Nanobody recognition of a ParB/Sulfiredoxin domain-containing protein

The target was a ParB/Sulfiredoxin domain-containing protein from Erysipelotrichales: MRIIKVDISQINYQYRDYDQNLYDSVMRIGFSFPIQLIIKDNKYLCLDGHKRLSVLQDILEKNPQYKRGSQVYVLIKNNDNIRSNDCWRGRNSH

The starting nanobody, numbered sequentially rather than by an antibody scheme, was: QVQLQESGGGLVQAGGSLRLSCAVSGSSFRIMNADWYRQAPGKQRELVASLISNGNTNYADSVKGRFTITRDNAKNTVYLQMNSLKPEDTAVYYCHAELRPLDRYGSLPDYWGQGTQVTVSS

Backbone model:
Amino acid sequence: MRIIKVDISQINYQYRDYDQNLYDSVMRIGFSFPIQLIIKDNKYLCLDGHKRLSVLQDILEKNPQYKRGSQVYVLIKNNDNIRSNDCWRGRNSH
Amino acid sequence: QVQLQESGGGLVQAGGSLRLSCAVSGSSFRIMNADWYRQAPGKQRELVASLISNGNTNYADSVKGRFTITRDNAKNTVYLQMNSLKPEDTAVYYCHAELRPLDRYGSLPDYWGQGTQVTVSS
Repeated sequence: MRIIKVDISQINYQYRDYDQNLYDSVMRIGFSFPIQLIIKDNKYLCLDGHKRLSVLQDILEKNPQYKRGSQVYVLIKNNDNIRSNDCWRGRNSH
Repeated sequence: QVQLQESGGGLVQAGGSLRLSCAVSGSSFRIMNADWYRQAPGKQRELVASLISNGNTNYADSVKGRFTITRDNAKNTVYLQMNSLKPEDTAVYYCHAELRPLDRYGSLPDYWGQGTQVTVSS
């Protein structure tokens, strides 16, 4: 099975800044495509989706009654050449 | 004004332990991400450990099992417990934090500490 449902609390991601358009989109329709993860050392490491997860974290903080809840669809990718810190620092600000 | 102040560095023999602290002063922010970096002479600064707002942690392969990052939210302080220290851990250690303003979602200014020297002698 390529796509599974995982609680945001199980996902290792870096909180990222985002714009209001993304916040509004997630609030209205949720995630349009799965979060991409790898598995390393029995942890889900976010490869793609840091901003969407950051938005979801803030939505849940502001509105605990958010109708889509805290679980998200994820796609588990192969991790043969991916180091764990590459997943966290996609923005690479130095 | 937000300031990050590291402490706890020093000279230690190989196999020893140190605990670094990073006190985040100021008000009206939440720590969303906290990291420890290190830089040895002549090398690029490298990520050592990260702690994100939901409590999950990540470590560089070279320190897994020996280093632990934690946070005390009441004291606004981030820690790096360093056990089984090796000479190759010798570096200046920097605290880095990304803070979200309490009154403004989506914004994430980041801050660096001044660094604290860790020297591991054989």

All structures and binding effects described here were predicted, not measured.

1. The first swap was G106->A in the binder's CDR3, where glycine made a backbone-to-backbone hydrogen bond with target Y18. The prediction was that, should the swap be adopted, the target would be held more weakly. No reliable pose emerged, perhaps because the loop needed glycine's small size or backbone freedom. The starting design remained the parent sequence, the best so far and the base for further swaps.

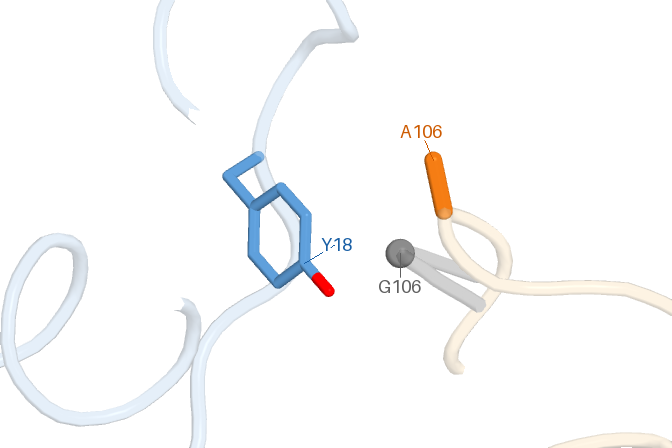
G106->A beside target Y18, with the old side chain gray, the new one orange and target residues blue. Here and below, any dashes link polar atoms that lie close in one sampled model; only those that persist from model to model count as bonds in the text.

2. R100->L removed a CDR3 arginine that formed salt bridges with D58 and E61 on a target helix. Predicted binding showed a large loss relative to the parent sequence. The variant found no convincing placement, probably because leucine could not pair with those acids.

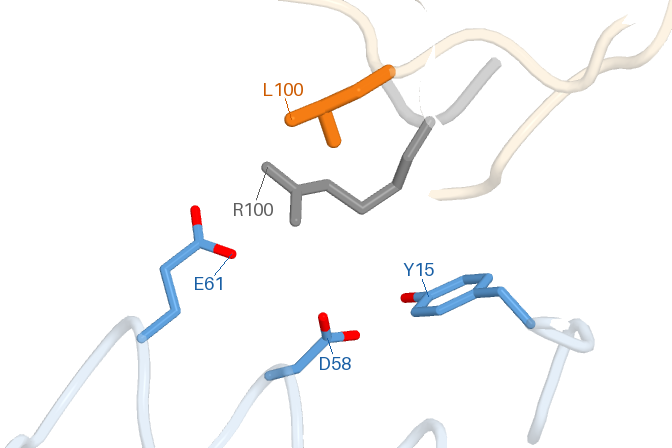
R100->L, overlaid on the earlier pose, with target Y15, D58 and E61.

3. N58->M replaced a CDR2 asparagine lying against target W88. According to the structural model, the swap increased binding, and it was carried forward. Methionine kept the contact, although binder S53 lost its hydrogen bond to target Q57. A flexible nonpolar chain plausibly suited the indole ring better than an amide did.

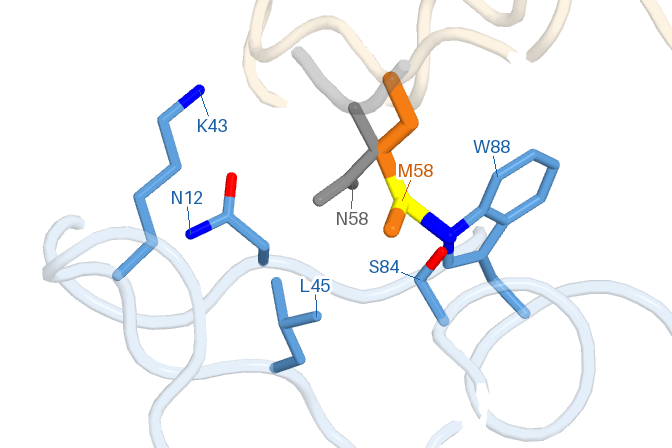
N58->M with target N12, K43, L45, S84 and W88.

4. S53->V altered a CDR2 serine that hydrogen-bonded to the backbone of target Y13 and rested on Y15. The swap was predicted to be roughly neutral and was not kept. Valine only grazed target Y15 and Q57, while binder Y105 gained a hydrogen bond to target E61, possibly offsetting the loss.

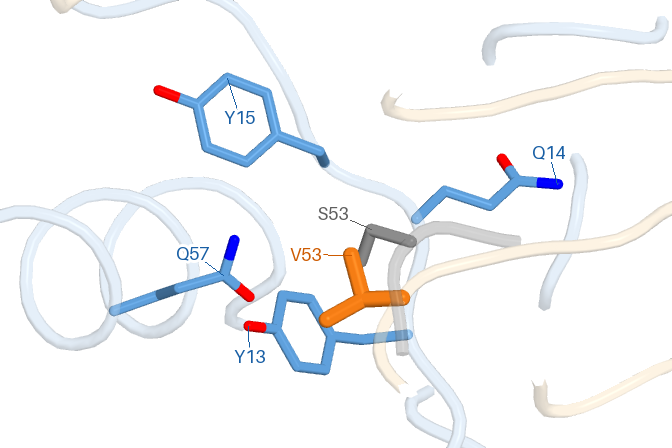
S53->V with target Y13, Q14, Y15 and Q57.

5. I52->Q changed a CDR2 isoleucine packed against target N12 and Y13. The modelled complex bound more tightly, and the variant became the parent sequence. Glutamine stayed against N12 and hydrogen-bonded to both it and the Y13 backbone, apparently satisfying polar groups that isoleucine could only cover. Binder N56 gave up its N12 contacts, while S53 regained hydrogen bonding to target Q57.

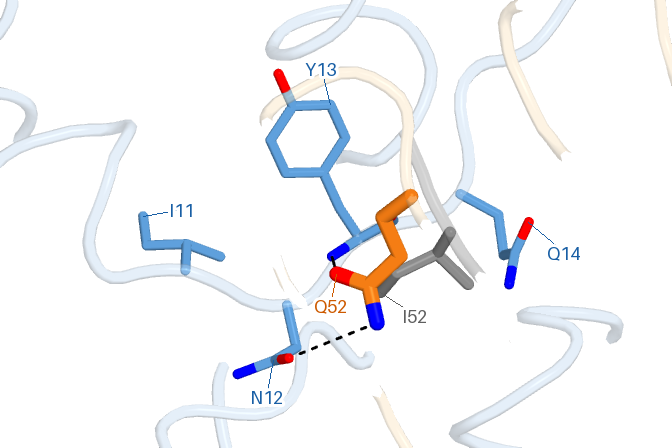
I52->Q with target I11, N12, Y13 and Q14.

6. S53->R and G106->I came together. The serine had touched target Y15 and hydrogen-bonded to Q57, and the glycine had bonded to the Y18 backbone. With both adopted, the target was expected to be held far more weakly. No dependable pose was found. Crowding at 106 would fit round 1, but neither swap was isolated.

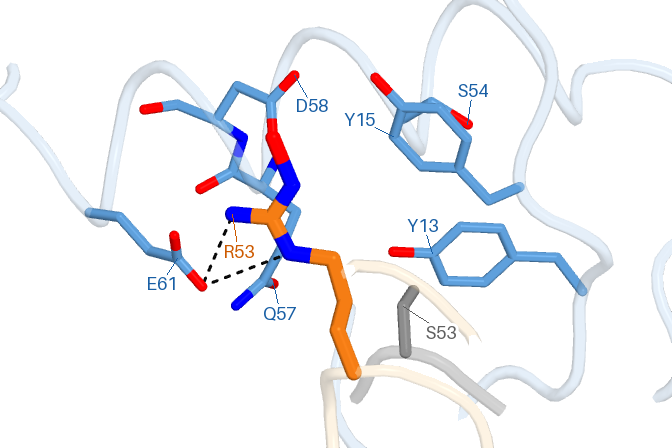
S53->R with target Y13, Y15, S54, Q57, D58 and E61.

7. S53->V was tried again, now that the serine lay on target Y15 and hydrogen-bonded to Q57. Computed binding fell below that of the parent sequence. Valine packed against target Y13 and Q57 without those bonds, and binder Q52 lost its bond to target N12. The serine seemed to matter more within this polar network than it had in round 4.

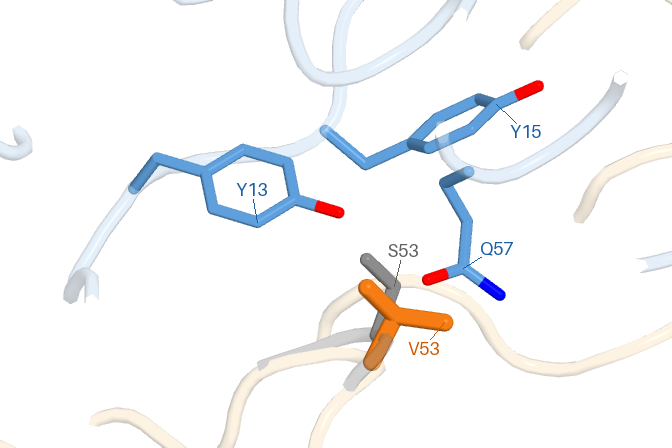
S53->V with target Y13, Y15 and Q57.

8. S53->R was paired with M58->Q, exchanging the serine bonded to target Q57 and a methionine that now touched target N12, L45 and W88. In the model, the pair greatly decreased binding. Arginine reached a salt bridge with target E61, but glutamine retained only W88, and binder Q52 lost its bond to target N12. The new charge pair apparently could not repay these losses.

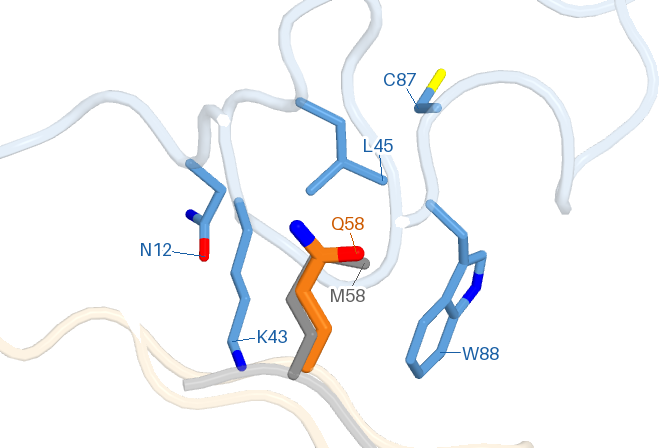
M58->Q with target N12, K43, L45, C87 and W88.

9. N56->D and Y105->F altered a CDR2 asparagine bonded to the backbone of target S9 and I11, and a CDR3 tyrosine resting on target D58. The combination was predicted to be highly unfavorable, and its placement was uncertain. Aspartate cannot donate side-chain hydrogen bonds to backbone carbonyls, and phenylalanine lacks a hydroxyl for the nearby acids, so either could have contributed.

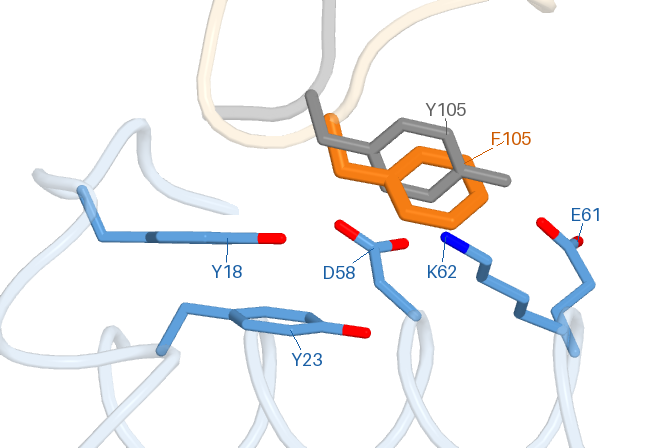
Y105->F with target Y18, Y23, D58, E61 and K62.

10. L108->Q replaced a CDR3 leucine lying across target Y15, R16 and D17. The predicted complex bound less tightly than with the parent sequence. Glutamine kept only Y15, and new hydrogen bonds from binder R100 and S107 did not compensate. Leucine's broader nonpolar contact probably served this loop better.

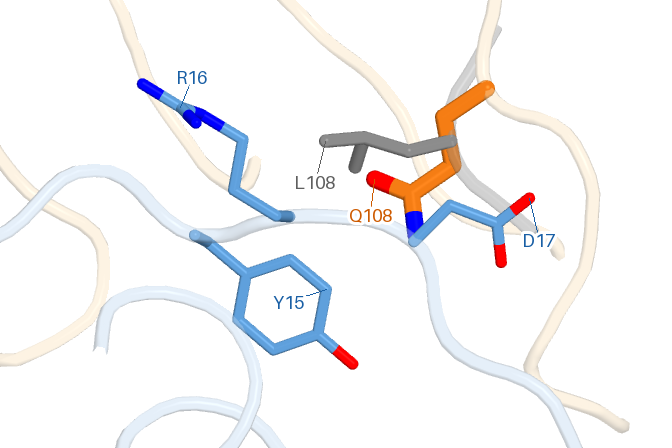
L108->Q with target Y15, R16 and D17.

11. S50->W enlarged a CDR2 serine that touched only target W88. Were it adopted, the model indicated, the target would be held more tightly, and so it entered the parent sequence. Tryptophan contacted target Y13, Q14, W88 and R89, while binder D35 and E98 regained salt bridges with R89. The ring likely filled spare room between two target loop segments.

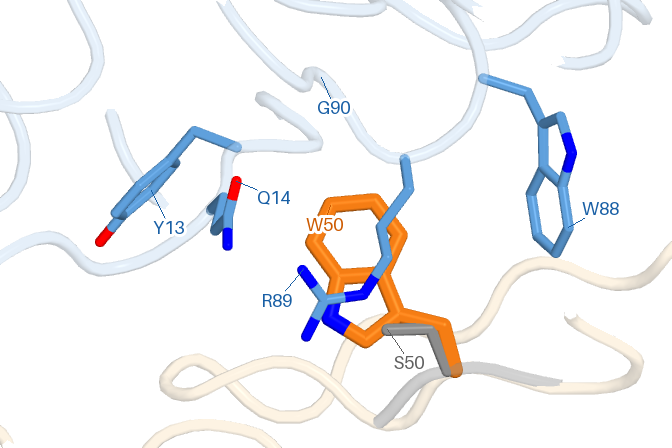
S50->W with target Y13, Q14, W88, R89 and G90.

12. N33->W and E98->Q changed a CDR1 asparagine bonded to the backbone of target Y15 and a CDR3 glutamate paired with target R89. The predicted result was a loss of binding. Tryptophan kept the bond and packed on target Q14 and Y15, while glutamine lost the salt bridge. Binder G106 and L108 also lost contacts, suggesting a disturbed CDR3, though the responsible swap was not identified.

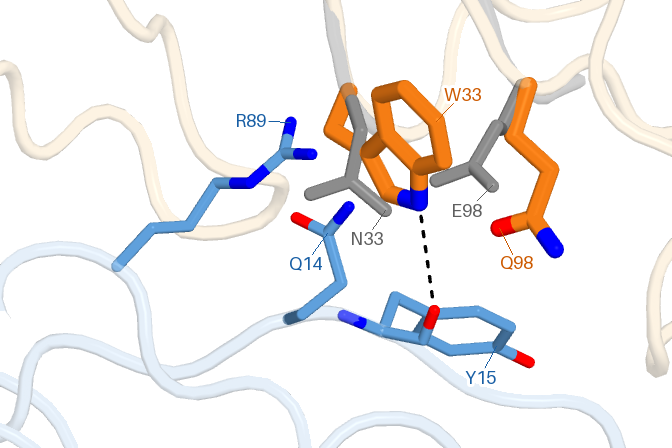
N33->W and E98->Q with target Q14, Y15 and R89.

13. M58->Y and Y59->W enlarged two CDR2 residues, the methionine against target N12, L45 and W88 and a tyrosine just brushing W88. According to the model, they decreased binding sharply. Y58 hydrogen-bonded to target D41 and W59 to target S84, but binder W50 lost target Y13, Q14 and R89. The added bulk may have pushed W50 out of place.

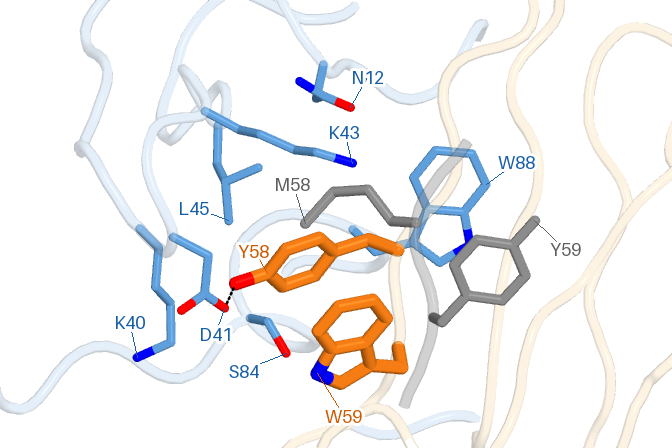
M58->Y and Y59->W with target N12, K40, D41, K43, L45, S84 and W88.

14. E98->W and P109->S, both in CDR3, removed the glutamate paired with target R89 and a proline with no lasting target contact. Together they were favorable for predicted binding, and both were retained. W98 only skimmed target Q14 and H94, and S109 made no stable contact. Binder N33 gained packing on target Q14 and Y15, and Y37 bonded to target R89, while R100 lost its salt bridge to target D58. The effect may have been indirect, and neither swap could be credited alone.

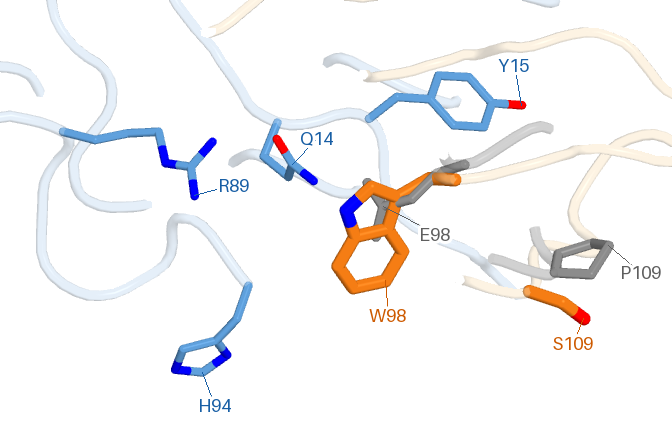
E98->W and P109->S with target Q14, Y15, R89 and H94.

15. Q52->F replaced the glutamine bonded to target N12 and the Y13 backbone. The modelled complex bound less tightly than with the parent sequence. Phenylalanine packed against target N12, Y13 and W88 without either bond, and binder D35 and L47 lost their hold on target R89. As with isoleucine, nonpolar contact seemed a poor substitute for hydrogen bonding here.

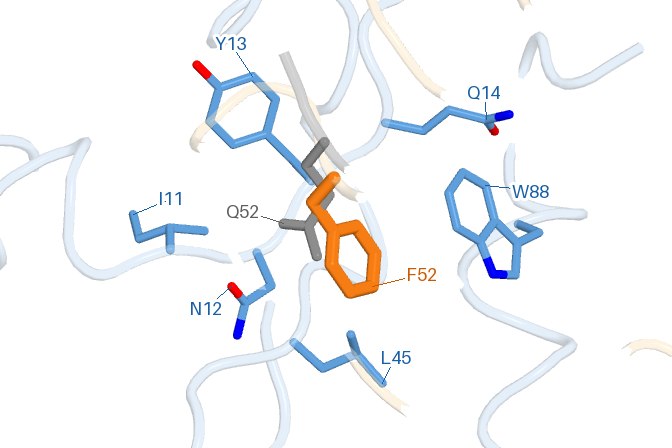
Q52->F with target I11, N12, Y13, Q14, L45 and W88.

16. M32->L and M58->Q exchanged a CDR1 methionine on target Y15 and the CDR2 methionine on target N12, K43 and W88. With both in place, the target was expected to be held much more weakly. No trustworthy pose resulted. An amide at 58 had also fared worse as the original asparagine and in round 8, but the leucine's share was unknown.

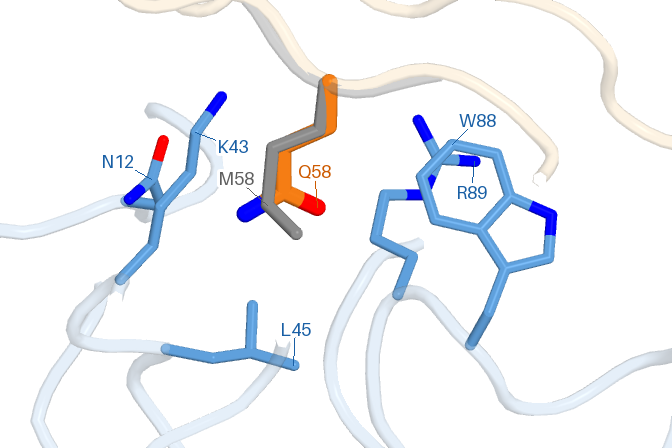
M58->Q, overlaid on the earlier pose, with target N12, K43, L45, W88 and R89.

17. T57->K changed a CDR2 threonine whose backbone hydrogen-bonded to target K43. Computed binding was about level with the parent sequence, which was kept. Lysine preserved the bond, presumably because it did not depend on the side chain.

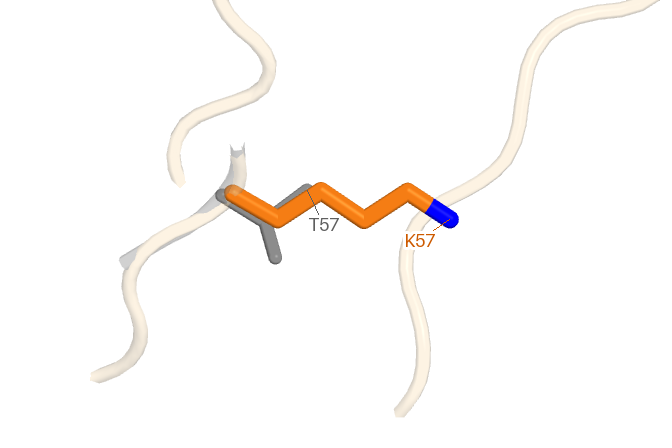
T57->K, with no target residue close enough to be drawn.

18. Y59->A removed the CDR2 ring that only brushed target W88. In the structural model, the swap greatly decreased binding. Alanine made no persistent contact, binder L47 lost its backbone bond and packing with target W88, and W50 lost target N12. Tyrosine's slight direct contact did not explain so large an effect; it may have braced neighboring binder residues.

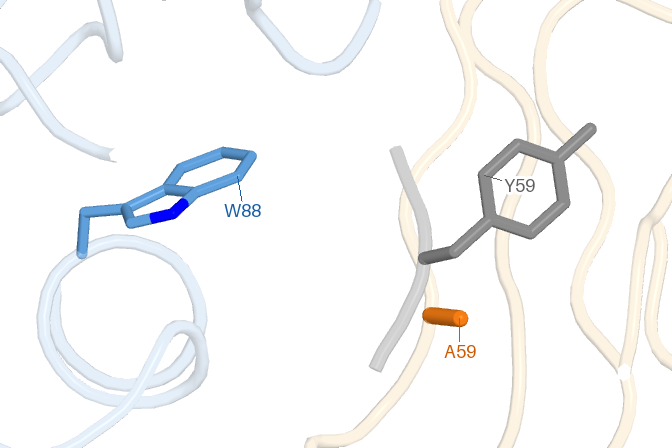
Y59->A with target W88.

19. R30->N and Y105->R replaced a CDR1 arginine paired with target E61 and the tyrosine lying on target D58 and K62. The pair was predicted to be strongly unfavorable. Neither new residue held the target, the pose shifted, and binder D35, Y37 and L47 lost bonds to target R89 and W88. Releasing two contacts on the helix probably unsettled the wider interface, though the swaps were not separated.

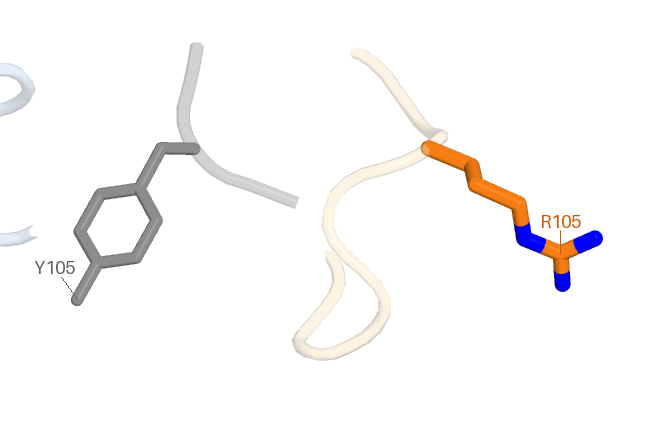
Y105->R, with the old binder overlaid on the new pose and no target residue close enough to be drawn.

The best design came from round 14 and carried S50->W, I52->Q, N58->M, E98->W and P109->S. Its predicted binding was far better than at the start, and its interface was modelled with confidence. Its sequence was: QVQLQESGGGLVQAGGSLRLSCAVSGSSFRIMNADWYRQAPGKQRELVAWLQSNGNTMYADSVKGRFTITRDNAKNTVYLQMNSLKPEDTAVYYCHAWLRPLDRYGSLSDYWGQGTQVTVSS

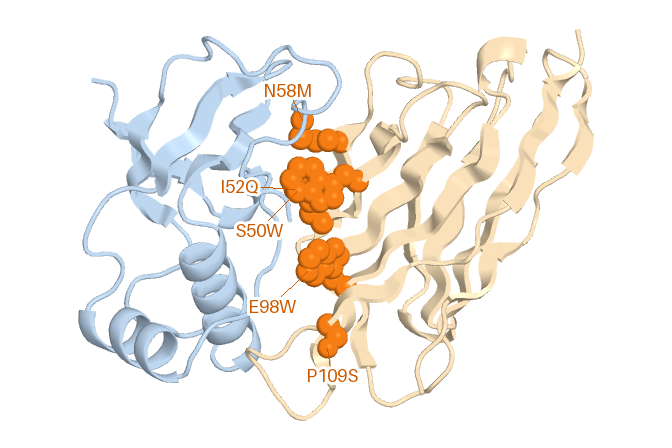
The final complex, with the target pale blue, the binder pale orange and side chains differing from the start as orange spheres.

Around target W88, the predictions favored tryptophan at binder position 50, flexible nonpolar methionine at 58 and a supporting tyrosine at 59, with binder D35 and Y37 engaging target R89. Along the target loop from I11 to Y18, they favored hydrogen-bonding glutamine at 52, leucine at 108 and glycine at 106, while binder N33, N54 and N56 bonded to the target backbone. At the target helix, they favored a small polar serine at 53 for Q57 and arginine at 100 for E61, accompanied by binder R30 and Y105. W98 and S109 were favored only as a pair, and position 57 tolerated lysine.

The swaps to avoid, by these predictions, were those that put nonpolar groups at 52, 53 or 100, enlarged 106, made 58 or 108 polar, stripped the ring from 59, or added bulk at 58 and 59 together. New salt bridges and hydrogen bonds tended not to help when existing packing was lost to make them.